The target is a nuclear transport factor 2 family protein from Lactococcus, possibly a single domain of it.

Target sequence: MEDAKKIIILYKDLNDWMVSKQTARLGRLFTEEAYLKHMTGYIQPITEWLEQIDSGEIKYFESTEENVKVLEINNHSAKLLGKNQVKAQVWGSMWSGGLQQIYHFVKINDVWRITGSEASSY

Starting nanobody, numbered sequentially along the chain: QVQLVESGGGLVQPGGSLRLSCAASGITSDDYVAGWYRQAPGKQRELVARSYNDDPPKYADSVKGRFTISRDNDKSTVYLQMNSLKPEDTAVYYCNIIVFDLSGGFGYNSWGQGTQVTVSS

In silico complex, binder last:
Amino acid sequence: MEDAKKIIILYKDLNDWMVSKQTARLGRLFTEEAYLKHMTGYIQPITEWLEQIDSGEIKYFESTEENVKVLEINNHSAKLLGKNQVKAQVWGSMWSGGLQQIYHFVKINDVWRITGSEASSY
Amino acid sequence: QVQLVESGGGLVQPGGSLRLSCAASGITSDDYVAGWYRQAPGKQRELVARSYNDDPPKYADSVKGRFTISRDNDKSTVYLQMNSLKPEDTAVYYCNIIVFDLSGGFGYNSWGQGTQVTVSS
Repeated sequence: MEDAKKIIILYKDLNDWMVSKQTARLGRLFTEEAYLKHMTGYIQPITEWLEQIDSGEIKYFESTEENVKVLEINNHSAKLLGKNQVKAQVWGSMWSGGLQQIYHFVKINDVWRITGSEASSY
Repeated sequence: QVQLVESGGGLVQPGGSLRLSCAASGITSDDYVAGWYRQAPGKQRELVARSYNDDPPKYADSVKGRFTISRDNDKSTVYLQMNSLKPEDTAVYYCNIIVFDLSGGFGYNSWGQGTQVTVSS
């Protein structure tokens, strides 16, 4: 399977596992030092994000892909743009709408891993 | 534009079998990922089975050994054979296809309308 296809499928698994709260599987997709930058500007460490999914402080009810594009890819790194329709409850607040995310990837031992993301609305 | 139409759902007793079909139109190549998802009332939609090319299919743990995904590229149709059905398999089943256009770096997702499967005695 070409690397670009692997990245697109990884993005789909990521969103599926966010909704199904599969935090062990989610954790294996990220580097240990990975971050998620939320629409608020908060840069959240991956370990805190996973803990908050487990605790229910962050709940993803739905996430459906509308547009997925690999922006950059080489033998070592990649960048993906994902646009999903999302329904979530984040830190007590319900949110529903178009979520745009840029995901950054590195290839380690022939396995793609996420190093971080930046979210915005669309 | 890709359009997906599911069929083959219905009411069946525990232990029974059903075969779901997903007829795809507007697909111009065999280079796509096919999947079946399901959603029970009050639950999140979950992946049931996924197939790409000649790669081994991926299944949810709850359906392994009972369900088989397959496809017929000549008919542009994706199937889900469901054997040994249980009441917990009751859900709306959705077909999903990701078509790759890597010249632009795109993966295009398409979803069907869903077909109801009800397993009850």

The structures here are predicted, and every effect on binding is a model's judgment of the interface, not a measurement.

What happens when the starting nanobody takes L102G and N109D, both in CDR3? Predicted affinity stays about the same, so the starting design remains the running best. Gly102 gives up leucine's packing on target Ala4 and Lys5. Asp109 forms a salt bridge with target Lys12 but also sits near the like-charged Glu65. Gains and losses may simply cancel.

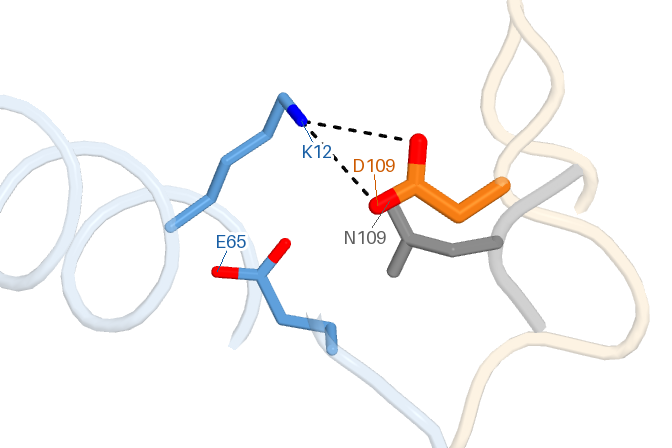
N109D beside target Lys12 and Glu65, with the old side chain gray, the new one orange and target residues blue. In every panel, a dashed line is a polar contact in that particular model; the text follows the consensus of the predictions, so the two can differ.

How does CDR3 respond to F100Y with L102F? The pair is expected to reduce affinity sharply and is dropped. Phe100 lay against target Lys5, Ile8 and Ile9, and Leu102 against Ala4 and Lys5. The model cannot place the variant reliably, so its contacts are unknown. An added hydroxyl or a bulkier neighbor might fit this greasy stretch of helix badly.

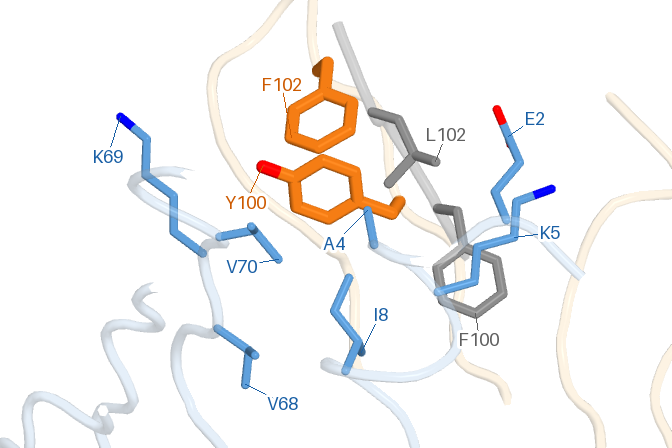
F100Y and L102F laid onto the earlier pose, near target Ala4, Lys5 and Ile8.

What about D31G in CDR1 together with L102Y? This is a far poorer predicted binder, and the running best stands. No dependable docking emerges. Glycine cannot keep Asp31's salt bridge to target Lys5, and tyrosine puts a large ring where leucine met Ala4 and Lys5. Either could be responsible.

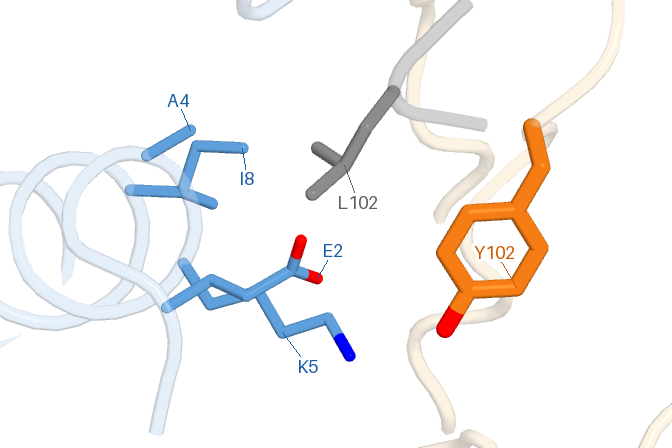
L102Y overlaid on the earlier pose, with target Glu2, Ala4, Lys5 and Ile8.

What do G104M and F106V do in CDR3? By the model, binding is about as likely as before, and neither is kept. Met104 only grazes target Lys69, as glycine did, while Val106 rests on that lysine as phenylalanine did. A ring at binder position 106 seems unnecessary for this contact.

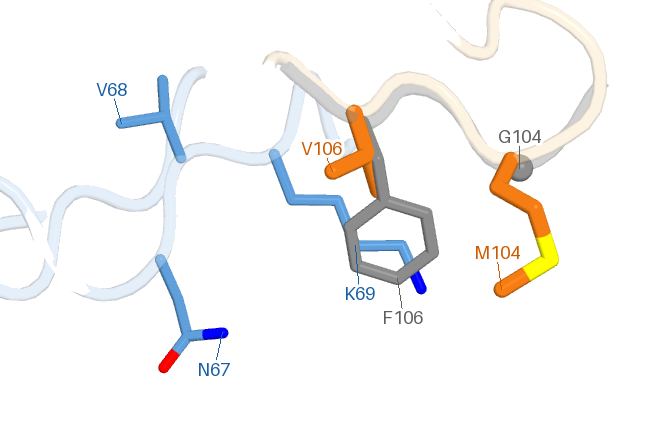
G104M and F106V beside target Asn67, Val68 and Lys69.

How does D55S in CDR2 fare alongside F100Y? The combination is expected to hurt badly and is discarded. Its position on the target is unresolved. Asp55 only brushed target Met1, whereas Phe100 covered Lys5, Ile8 and Ile9. With two different partners now, suspicion falls on tyrosine's polar hydroxyl, though it is not tested alone.

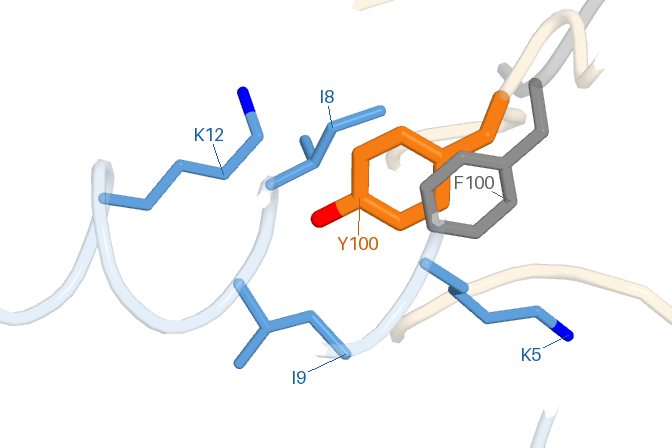
F100Y among target Lys5, Ile8, Ile9 and Lys12.

What follows from Y52P in CDR2 and F106Y in CDR3? They are expected to enhance affinity, and this design becomes the running best. Pro52 retains the packing on target Met1 but loses tyrosine's hydrogen bond to Lys5. Tyr106 extends its contact from target Lys69 to Asn67. The wider contact may help, as may a stiffer CDR2, but the two cannot be separated.

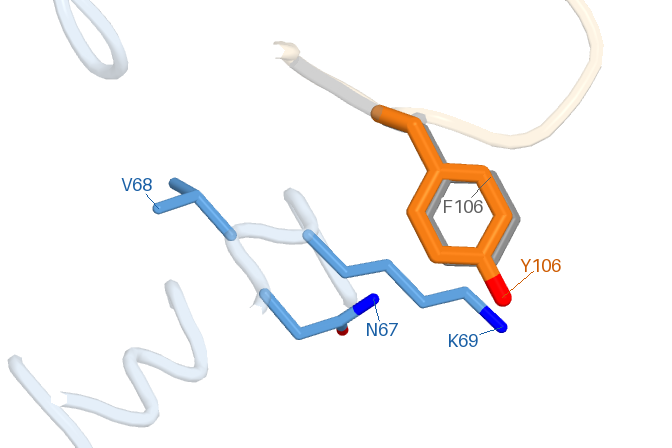
F106Y next to target Asn67, Val68 and Lys69.

Starting from that design, what comes of D55Y and Y106I? The variant is much less likely to bind, by the model, and is set aside. It has no trustworthy placement. Tyr106 had covered target Asn67 and Lys69, while Asp55 hardly reached Met1. Since the similar valine was tolerated at 106, the large ring at 55 may be the problem, but the known contacts do not settle it.

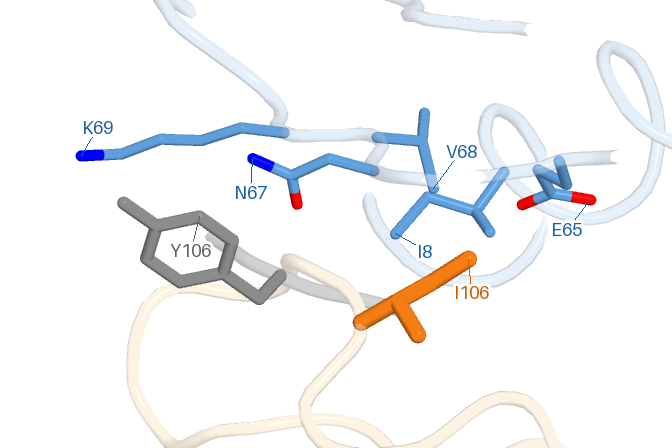
Y106I with target Glu65, Asn67, Val68 and Lys69.

How do the adjacent CDR3 replacements Y106Q and G107F turn out? They are expected to reduce affinity greatly, so the running best is unchanged. Gln106 keeps target Lys69 but lets go of Asn67. Phe107 lies against target Ile8, Glu65 and Val68, but glycine's backbone hydrogen bond to Val68 is gone. The new ring plausibly pries the loop off the target's strand.

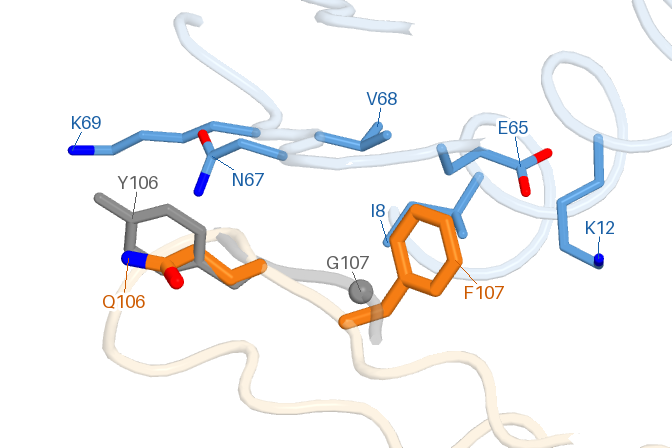
Y106Q and G107F near target Ile8, Glu65, Asn67, Val68 and Lys69.

What is the effect of N96H and Y106H, both in CDR3? The result is a better predicted binder and takes over as the running best. His96 makes no lasting contact, where asparagine skimmed target Lys12. His106 still leans on target Lys69 and now hydrogen-bonds to Asn67 and the backbone of Val68, using a ring that can both donate and accept such bonds. Binder Gly107 trades its bond to Val68 for one to Lys12, Asn109 also bonds to Lys12, and framework Arg45 pairs with target Asp16. His106 is the likelier contributor, though His96 could act indirectly.

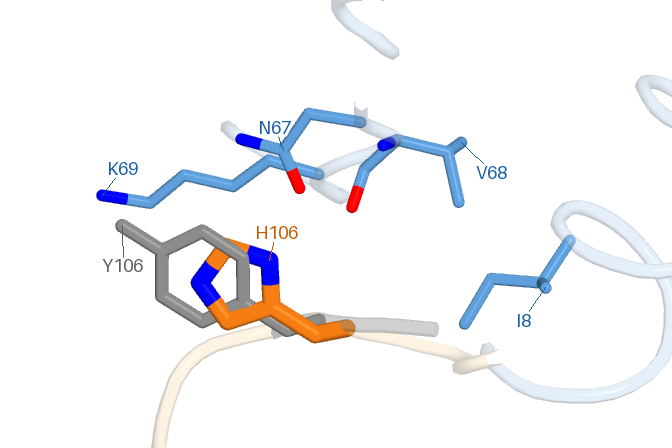
Y106H beside target Ile8, Asn67, Val68 and Lys69.

With those histidines in place, what do D31E and H106Y bring? They are expected to hurt and are not adopted. Glu31, like aspartate, pairs with target Lys5 while sitting near the like-charged Glu2. Tyr106 packs on target Asn67 and Lys69 but makes neither of histidine's hydrogen bonds. That loss is the more apparent explanation, although glutamate's extra length may also matter.

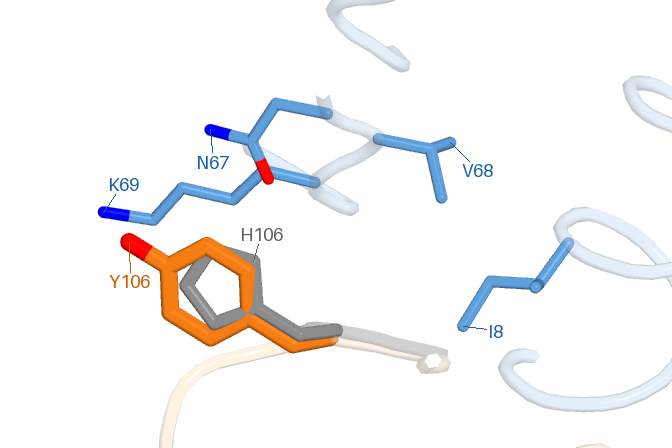
H106Y beside target Ile8, Asn67, Val68 and Lys69.

Where do F100Y and G107I lead? Predicted affinity falls steeply, and the running best stays. The model finds no convincing arrangement. Tyrosine again alters the ring that sat on target Lys5, Ile8 and Ile9, and isoleucine may crowd the spot where Gly107's backbone bonded to target Lys12.

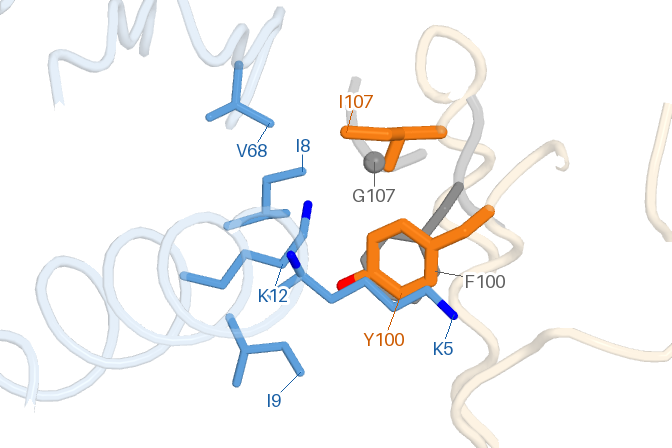
F100Y and G107I laid onto the earlier pose, with target Lys5, Ile8, Ile9, Lys12 and Val68.

What happens with R50K in CDR2 and F100H? This variant is far less likely to bind, by the model, and is dropped. How it would dock is unclear. Lysine keeps the charge that Arg50 offered target Asp13, but has less reach and fewer hydrogen-bond donors. Histidine is smaller and more polar than Phe100, probably a poor match for target Ile8 and Ile9.

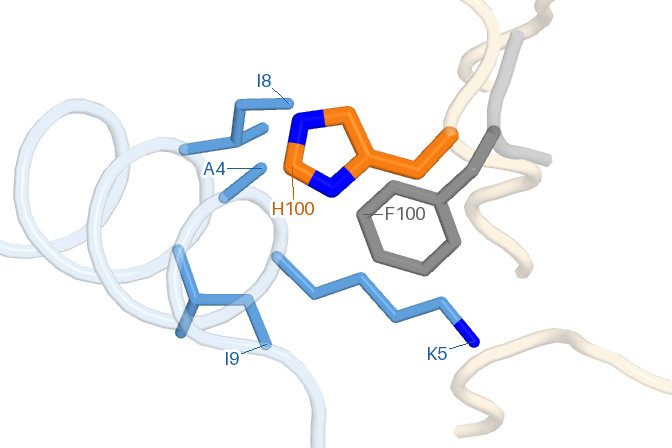
F100H overlaid on the earlier pose, near target Ala4, Lys5, Ile8 and Ile9.

How does the design take D31Y with G105N in CDR3? It becomes a much poorer predicted binder, so neither carries forward. Tyr31 replaces the salt bridge to target Lys5 with packing. Asn105 keeps glycine's backbone hydrogen bond to target Val70 and adds side-chain contact there. However, binder Phe100 loses target Ile9 and Gly107 loses its bond to Lys12, suggesting that the loop has shifted.

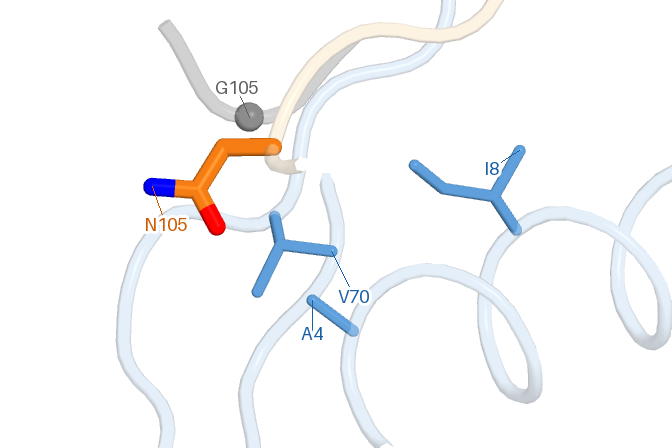
G105N near target Ala4, Ile8 and Val70.

What about F100I and G105V? These are expected to hurt severely, and the running best holds. No reliable complex is predicted. Isoleucine is hydrophobic but lacks the broad face that Phe100 laid on target Lys5, Ile8 and Ile9. Branched valine may also restrict the backbone shape with which Gly105 bonded to target Val70.

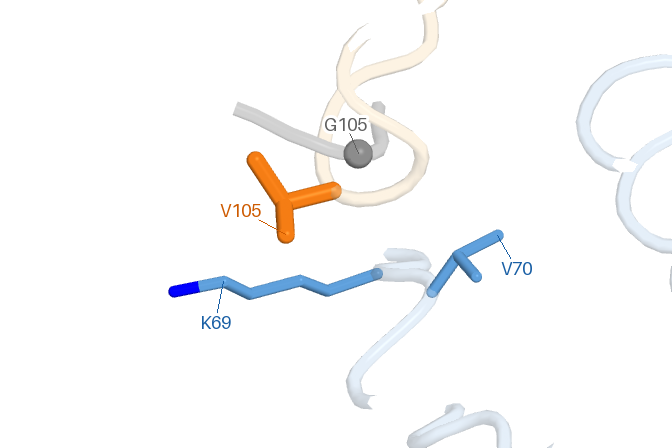
F100I's partner replacement G105V laid onto the earlier pose, beside target Lys69 and Val70.

What results from G105M and H106Y? A large loss of affinity is expected, and the pair is not kept. Met105 preserves the backbone bond to target Val70 and packs against it, while Tyr106 touches only Lys69. As with Asn105, binder Phe100 loses target Ile9 and Gly107 loses Lys12. The repetition suggests that a side chain at 105 unseats the loop, on top of the loss of histidine's hydrogen bonds.

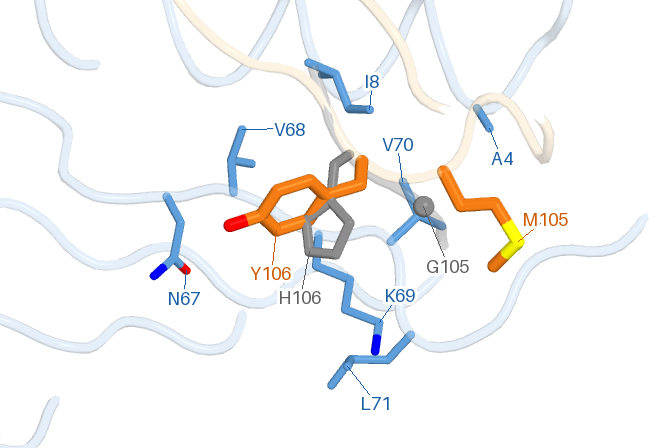
G105M and H106Y with target Ala4, Ile8, Asn67, Val68, Lys69 and Val70.

The best design overall carries Y52P, N96H and F106H, and is a far better predicted binder than the start, with a confidently modelled interface.

Final sequence: QVQLVESGGGLVQPGGSLRLSCAASGITSDDYVAGWYRQAPGKQRELVARSPNDDPPKYADSVKGRFTISRDNDKSTVYLQMNSLKPEDTAVYYCHIIVFDLSGGHGYNSWGQGTQVTVSS

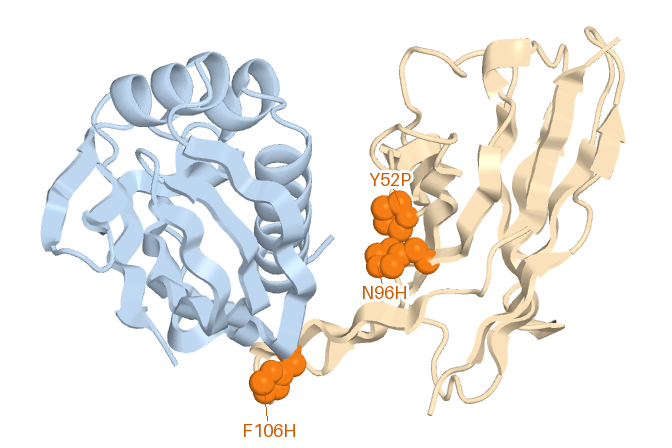
The final complex, with the target pale blue, the binder pale orange and side chains that differ from the start as orange spheres.

The predictions favor a binder whose CDR3 spans the target's first helix and the nearby strand. On the helix, they favor phenylalanine at 100 over target Lys5, Ile8 and Ile9, supported by Leu102 on Lys5 and by Ile98 and Asn109 on Lys12. Along the strand, they favor histidine at 106, hydrogen-bonding to target Asn67 and Val68 while packing on Lys69, flanked by glycines at 105 and 107 whose backbones bond to Val70 and Lys12. Around this core, binder Asp31, Arg45 and Arg50 complement target Lys5, Asp16 and Asp13, and Pro52 rests on Met1.

The predictions argue against replacing Phe100, adding side chains at 105 or 107, placing a ring at 102 or removing the negative charge at 31, and they give no support to changing Asp55. Every trial pairs two replacements, so each of these preferences is an inference from patterns across variants.